Side-chain changes in a minibinder against a DUF1617 family protein

Target, a DUF1617 family protein from Levilactobacillus brevis (possibly a single domain of it): MQLKFKNHDLKPLNTLLTELKIKGASVNRARYRIVQLLEAQSKTLTHDSQTLVSEYASRDVSGNPIIKDNNYQIDPVKQVEFSKASNELMNEPLLITVDDYVPQLKKLYAFINEYDGELEGTSAYAFGVFLDALEDAGIK

Starting minibinder, 74 residues: NELSEEEIAAIVRRRKEKAERFYEEEGPPSKVARFEEDPDGKITLNISVDAFDPDNEELFDFLLMQMQDVFGNQ

Co-folded model of the target and the binder:
């Protein structure tokens, strides 16, 4: 099954899942597995971000990005397109395949859906996104 | 079809000013990205090579800034 997110959900989800206090070894193993998969996706996002920056950066006559004082440099004429491409990257689907732990994910869903602690903006957003992803994957 | 250089320069200056106001609220300038203006008024966006470390939380903040209204996107 696949949990469907977007790249801009990575940090809120990672923060939520690492900070929740949950009892139960089997539920915590499912949480840990999802955190591992999210961290692997962070490496992919970092790589894709560097590729994007390199694509828009100033280049020398050999076609290599110019590095000045340890920085890529994006000229004014490229910045609007770069911003649009960055926005597209952050809105790209992030798909987490979880073929194991379905019973544990159902318990995690119930815990989050019944969570009675106070939530603030970023935490509330992350709860909603995670619940929606589980429901869309058929976990209720 | 294409924006003129003057139109682009105005957009880039607006983005620089918006980013600077954001940093006034959040503290010192980002280590990963900043606008720099040369004496001729050309504004480059400089992005640190060090930003591309998966453990660097500032990368996410930079990418999030690209999404928000700093550039007139939603």
């Amino acid at each position: 099954m696949q949990l469907k997110f977007k790249n801009h959900d990575l940090k809120p989800l990672n923060t939520l899942l690492t900070e929740l206090k949950i009892k139960g070894a089997s539920v915590n193993r499912a949480r840990y597995r999802i955190v591992q998969l999210l961290e692997a996706q962070s490496k992919t996002l970092t790589h894709d971000s560097q590729t994007l920056v390199s694509e828009y950066a100033s280049r020398d006559v050999s076609g290599n990005p110019i590095i000045k004082d340890n920085n890529y440099q994006i000229d004014p004429v490229k910045q609007v397109e770069f911003s649009k491409a960055s926005n597209e990257l952050m809105n790209e689907p992030l798909l987490i395949t979880v073929d194991d732990y379905v019973p544990q994910l159902k318990k995690l869903y119930a815990f989050i859906n019944e969570y009675d602690g106070e939530l603030e903006g970023t935490s509330a957003y992350a709860f909603g996104v995670f619940l929606d992803a589980l429901e869309d994957a058929g976990i209720k | 079809n294409e924006l003129s250089e003057e139109e682009i320069a105005a957009i880039v200056r607006r983005r620089k000013e918006k980013a600077e106001r954001f940093y006034e609220e959040e503290g010192p300038p980002s280590k990963v990205a900043r606008f720099e203006e040369d004496p001729d008024g050309k504004i480059t966006l400089n992005i640190s090579v060090d930003a591309f470390d998966p453990d660097n939380e500032e990368l996410f903040d930079f990418l999030l800034m690209q999404m928000q209204d700093v550039f007139g996107n939603q």

The site combined a target strand, Asn71 to Ile74, with neighbouring loops and helices. The binder's second strand ran alongside it, joined by backbone hydrogen bonds, and the following loop reached target Asn70, Tyr72 and the helix around Val53. The binder's first helix lay against target Pro76 and Val80, while its second helix met target residues including Lys11, Thr46, Phe82 and Met90.

All structures and effects on binding described here were computed, not measured. Each mutant was made from the baseline, the best binder so far, and compared with it; its changes were carried forward only where stated.

Mutant 1. Ile8Leu changed a residue in the binder's first helix that rested on target Pro76 and Val77. Predicted affinity stayed about the same. Leu8 touched target Val80 instead, so one small hydrophobic contact probably stood in for another.

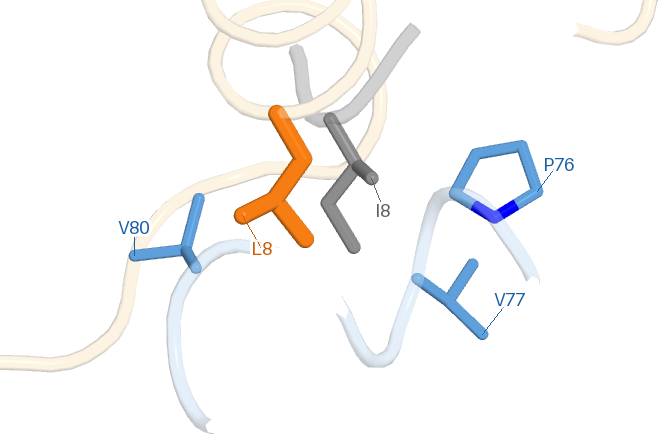
Binder change Ile8Leu, with the old side chain in gray, the new one in orange, and target Pro76, Val77 and Val80 in blue. Throughout, dashed lines are the polar contacts of just the one model drawn; some don't hold up in repeat predictions, and the text doesn't count them.

Mutant 2. Ile43Tyr altered a residue of the binder's second strand whose backbone hydrogen-bonded to target Gln79. There was no appreciable shift in predicted affinity. Tyr43 kept that bond. Binder Lys42 lost its contacts with target Asp75 and Pro76, salt bridge included, while binder Thr44 and Phe60 gained contacts that may have compensated.

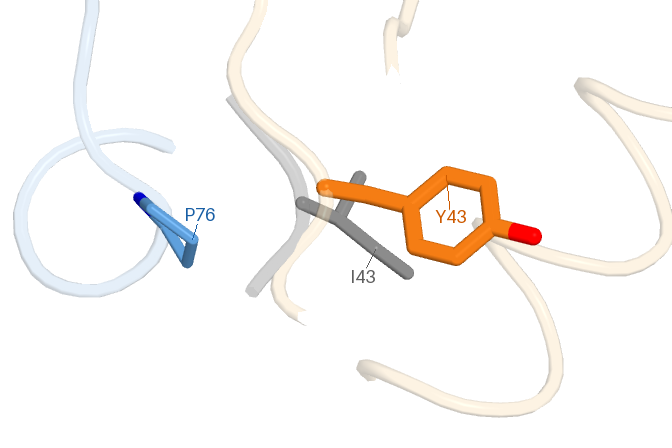
Binder change Ile43Tyr beside target Pro76.

Mutant 3. In the binder's second helix, Leu59Met replaced a side chain that leaned on target Thr46. Predicted affinity held steady. The more flexible methionine found no lasting partner on the target, suggesting that the leucine's contact had been worth little.

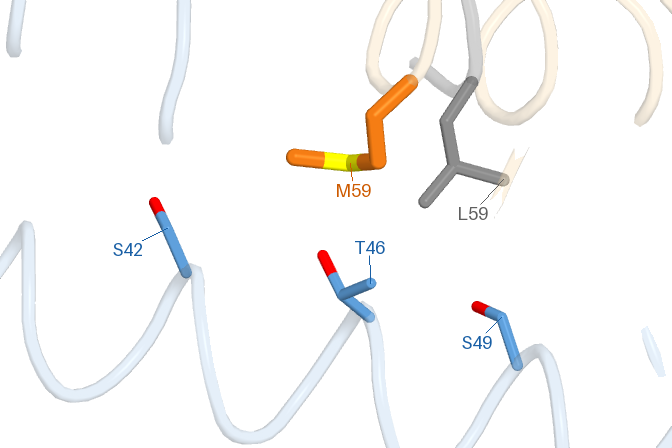
Binder change Leu59Met with target Ser42, Thr46 and Ser49.

Mutant 4. Val49Tyr enlarged a binder loop residue that sat against target Ile67, Asn70 and Tyr72 and shared a backbone hydrogen bond with that asparagine. The mutant roughly matched the baseline in predicted affinity. Tyr49 retained all of these except the contact with target Ile67. The backbone pairing survived, and the ring apparently offered no net advantage.

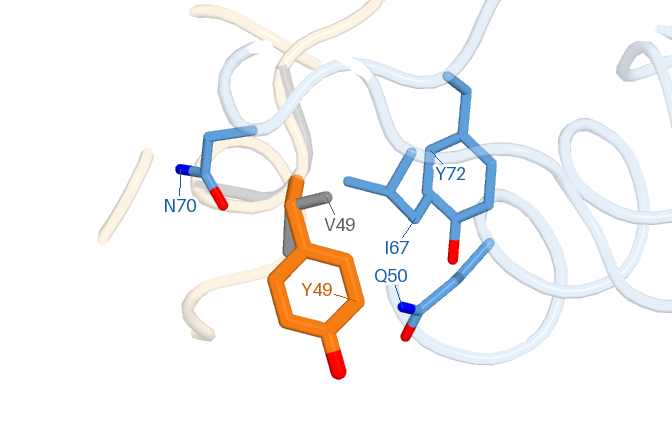
Binder change Val49Tyr among target Gln50, Ile67, Asn70 and Tyr72.

Mutant 5. Ile47Ala and Asp50Gln were made together. Ile47, in the binder's second strand, nestled against target Val53, Ile74 and Phe82 and paired with the backbone of target Tyr72; Asp50, in the binder loop, hydrogen-bonded to target Asn70. Predicted affinity decreased sharply, and the binder could no longer be placed reliably on the target. Removing most of a hydrophobic anchor was a plausible cause, but the effects of the two changes could not be separated.

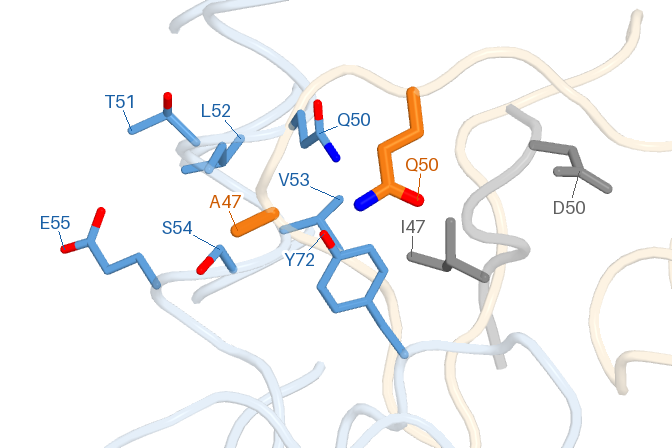
Binder changes Ile47Ala and Asp50Gln overlaid on the earlier design's pose, with target residues including Gln50, Val53 and Tyr72.

Mutant 6. Ile47Pro changed only the isoleucine that lay against target Val53, Ile74 and Phe82 and bonded to the backbone of target Tyr72. A large decrease in predicted affinity followed, again without a trustworthy bound arrangement. Proline lacks the amide hydrogen used in strand pairing and has less reach than isoleucine, so it probably compromised both the pairing and the hydrophobic fit.

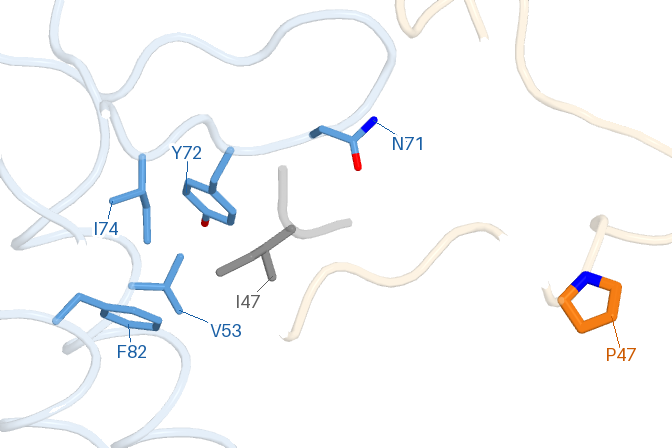
Binder change Ile47Pro overlaid on the earlier design's pose, with target Val53, Asn71, Tyr72, Ile74 and Phe82.

Mutant 7. Ile43Val was combined with Leu59His, at the strand residue bonded to target Gln79 and the helix residue touching target Thr46. Predicted affinity was essentially unchanged. Val43 preserved the backbone bond, His59 had no persistent target contact, and several contacts along the binder's second helix shifted. Neither original side chain seemed essential, although opposing effects could have cancelled.

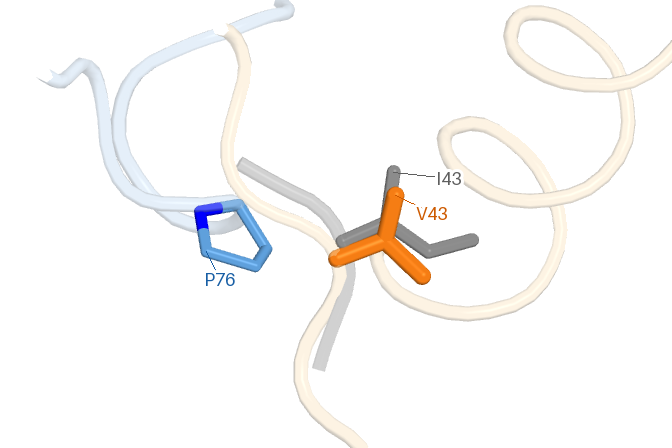
Binder change Ile43Val near target Pro76.

Mutant 8. Ile11Leu moved the branch point of a first-helix side chain that touched target Val80. This made little difference to predicted affinity. Leu11 only grazed that valine, which suggested that a close fit at this spot contributed little.

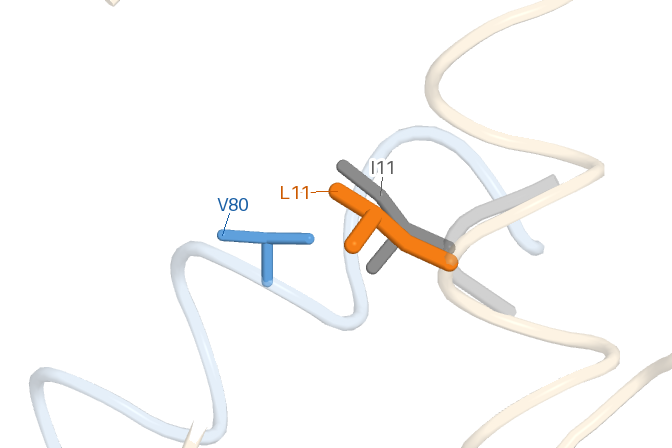
Binder change Ile11Leu next to target Val80.

Mutant 9. Leu63Gly removed a second-helix side chain that lay on target Met90. Predicted affinity remained near the baseline. Gly63 made no stable target contact, and nearby contacts rearranged, with binder Met67 taking over from binder Phe62 against target Phe82. This helix appeared able to meet the target in more than one way.

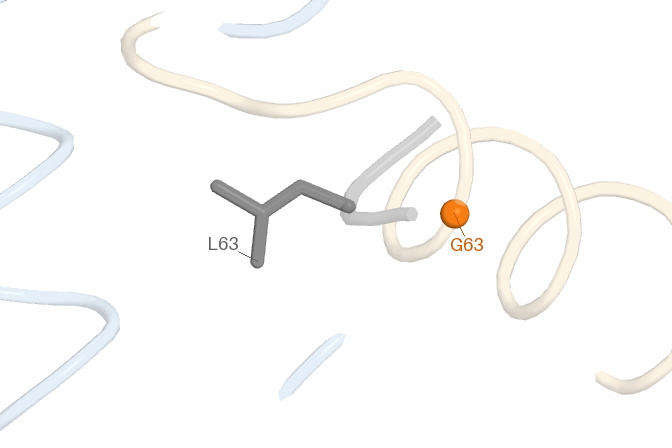
Binder change Leu63Gly, with the old binder overlaid on the new pose and no target residue near enough to show.

Mutant 10. Pro54Glu changed a binder loop residue with no regular target contact. Predicted affinity increased, and the mutant became the baseline. Glu54 had no regular partner either, and the only contact gained was between binder Gln66 and target Phe82. A freer loop or the added negative charge might have helped, but the contacts gave no clear explanation.

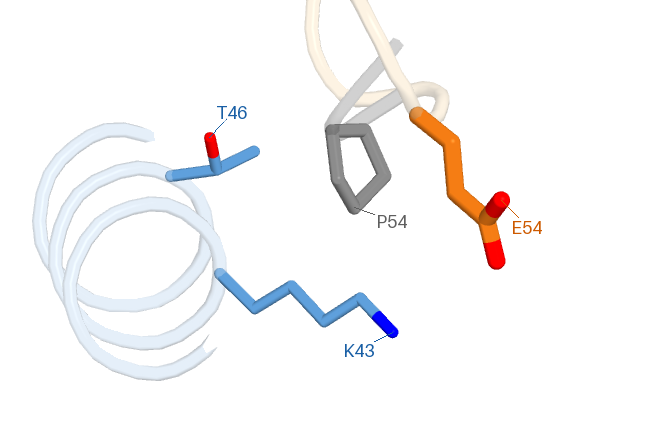
Binder change Pro54Glu with target Lys43 and Thr46.

Mutant 11. Asn46Leu replaced a polar residue of the binder's second strand that touched target Asn71. The result was an increase in predicted affinity, and Leu46 joined Glu54 in the baseline. The leucine spanned target Asn71 and Gln73, and binder Leu45 gained a side-chain contact with target Ile74. Leucine generally suits a strand better than asparagine does, and it may also have covered the aliphatic parts of those polar target side chains.

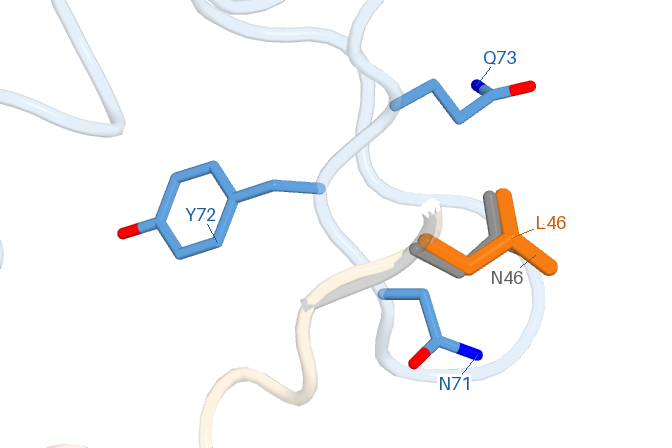
Binder change Asn46Leu alongside target Asn71, Tyr72 and Gln73.

Mutant 12. Arg15Asn shortened a first-helix residue that, in the current baseline, hydrogen-bonded to target Ser83. Predicted affinity decreased, so arginine was retained. Asn15 had no sustained contact with the target. It was probably too short to bridge the gap, though the loss of positive charge could also have mattered.

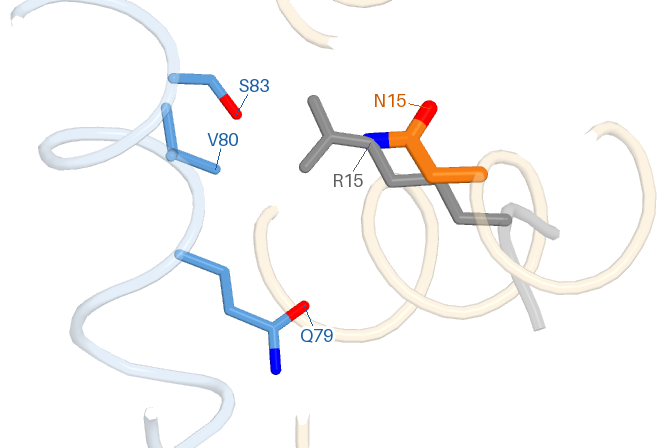
Binder change Arg15Asn with target Gln79, Val80 and Ser83.

Mutant 13. Leu46Met exchanged the strand leucine lying across target Asn71 and Gln73. Predicted affinity hardly moved, and leucine stayed. Met46 kept both partners and also reached target Lys68, which formed a salt bridge with binder Glu36. Either nonpolar side chain seemed to cover this surface adequately, with no evident benefit from the extra contacts.

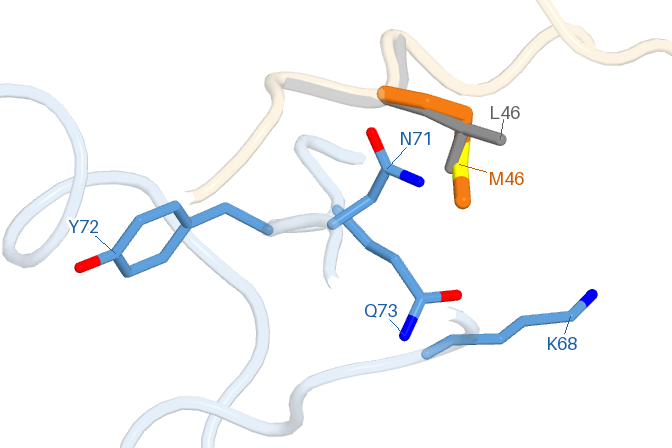
Binder change Leu46Met with target Lys68, Asn71, Tyr72 and Gln73.

Mutant 14. Phe62His and Gln66Phe were paired in the binder's second helix. Phe62 had touched target Phe82, while Gln66 had touched target Phe82, Ser83 and Ser86, with a hydrogen bond to Ser83. Together they increased predicted affinity, and both entered the baseline. Neither new residue held a consistent target contact, but binder Phe60 gained target Thr46 and Ser49, and binder Met67 gained target Phe82, as binder Leu59 and Leu63 lost contacts. The helix may have settled into a more favorable position, though neither change could be credited alone.

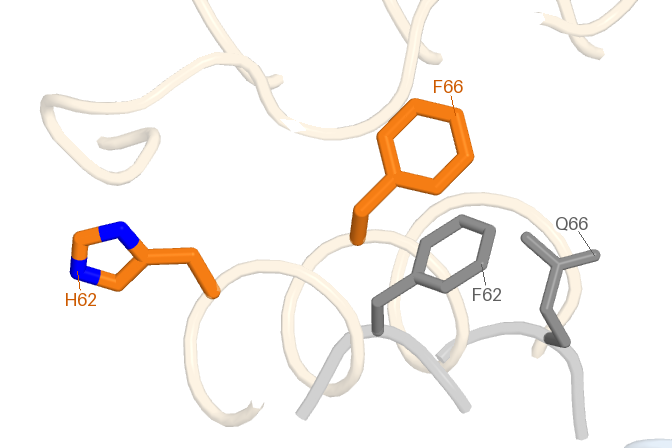
Binder changes Phe62His and Gln66Phe, with the old binder overlaid on the new pose and no target residue near enough to show.

Mutant 15. Ile43Phe put an aromatic ring on the strand residue whose backbone bonded to target Gln79. Predicted affinity decreased greatly. The bond persisted, but binder Lys42 lost its salt bridge to target Asp75 and its contact with target Pro76, and binder Ile8 left target Val80. Tyrosine had displaced the same lysine contacts without penalty in mutant 2, so neither those losses nor ring size explained the result. The different baseline or the missing hydroxyl may have played a part.

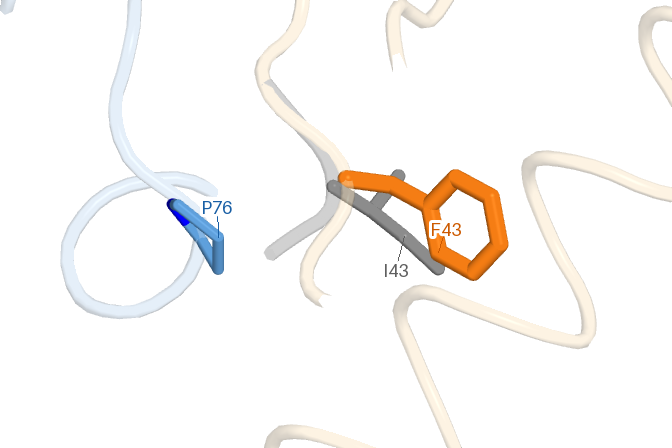
Binder change Ile43Phe beside target Pro76.

Mutant 16. Phe52Tyr added a hydroxyl to the binder loop ring that lay among target Thr46, Ser49, Gln50, Val53 and Tyr72. Predicted affinity was comparable to the baseline's. Tyr52 formed a hydrogen bond to target Ser49 and lost touch with target Val53, probably a roughly even trade.

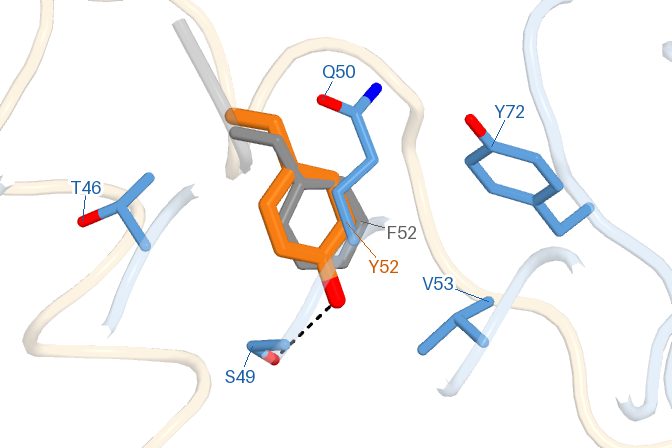
Binder change Phe52Tyr among target Thr46, Ser49, Gln50, Val53 and Tyr72.

Mutant 17. Asp50Glu lengthened the acidic loop residue that hydrogen-bonded to target Asn70. The change left predicted affinity about where it was. Glu50 bonded to the same asparagine, suggesting that the loop could present a carboxylate at either length.

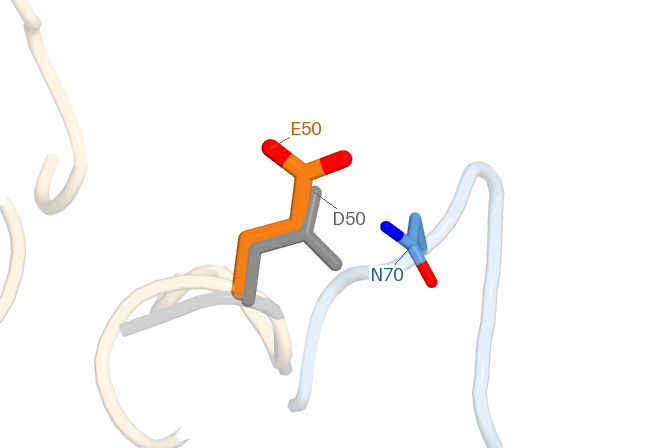
Binder change Asp50Glu next to target Asn70.

Mutant 18. Ser48Tyr came with Phe60Thr. The backbone of Ser48, in the binder's second strand, bonded to target Asn71, and Phe60, in its second helix, rested on target Leu45, Thr46 and Ser49. The pair decreased predicted affinity. Tyr48 kept the bond and added a contact with target Asn70, whereas Thr60 reached only target Thr46, and binder Met67 parted from target Phe82. Losing the phenylalanine's broad hydrophobic surface was a possible cause, but neither change was tested alone.

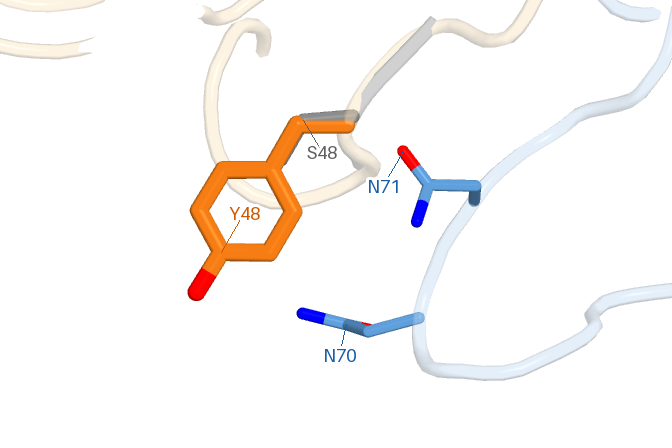
Binder change Ser48Tyr with target Asn70 and Asn71.

The best design overall was mutant 14, which carried Asn46Leu, Pro54Glu, Phe62His and Gln66Phe. Its predicted affinity was far higher than that of the starting binder, and its interface was modelled with confidence.

Final sequence: NELSEEEIAAIVRRRKEKAERFYEEEGPPSKVARFEEDPDGKITLLISVDAFDEDNEELFDHLLMFMQDVFGNQ

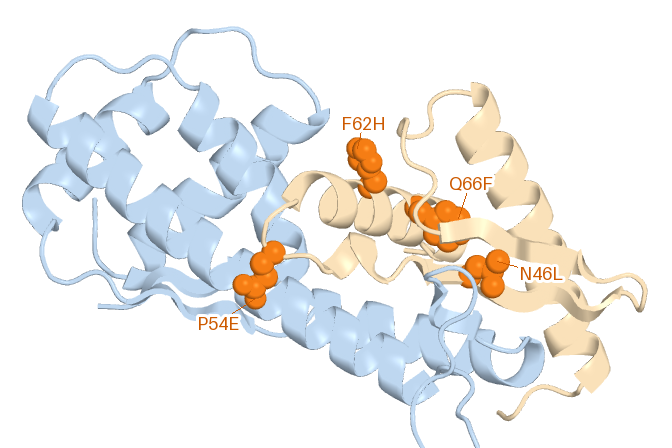
The whole final complex, with the target in pale blue, the binder in pale orange and the side chains that differ from the start as orange spheres.

The predictions favored a binder built around strand pairing, with the backbones of binder Leu45, Ile47 and Val49 bonded to those of target Ile74, Tyr72 and Asn70. At binder position 47 they favored a sizeable, strand-compatible hydrophobic residue, isoleucine, against target Val53 and Phe82. At binder position 46, leucine or methionine was preferred across target Asn71 and Gln73. In the binder loop, position 50 accepted either acidic residue facing target Asn70, position 52 accepted phenylalanine or tyrosine, and position 54 did better with glutamate than proline despite lacking a direct partner.

On the binder's helices, the predictions favored the long reach of Arg15 toward target Ser83, His62 and Phe66 as a pair, and, less certainly, a large hydrophobic residue at position 60. Binder positions 8, 11, 59 and 63, like loop position 49, tolerated the replacements tried. The binder changes that the predictions argued against were proline at 47, asparagine at 15, phenylalanine at 43 in the final background, and the combinations of Ile47Ala with Asp50Gln and of Ser48Tyr with Phe60Thr.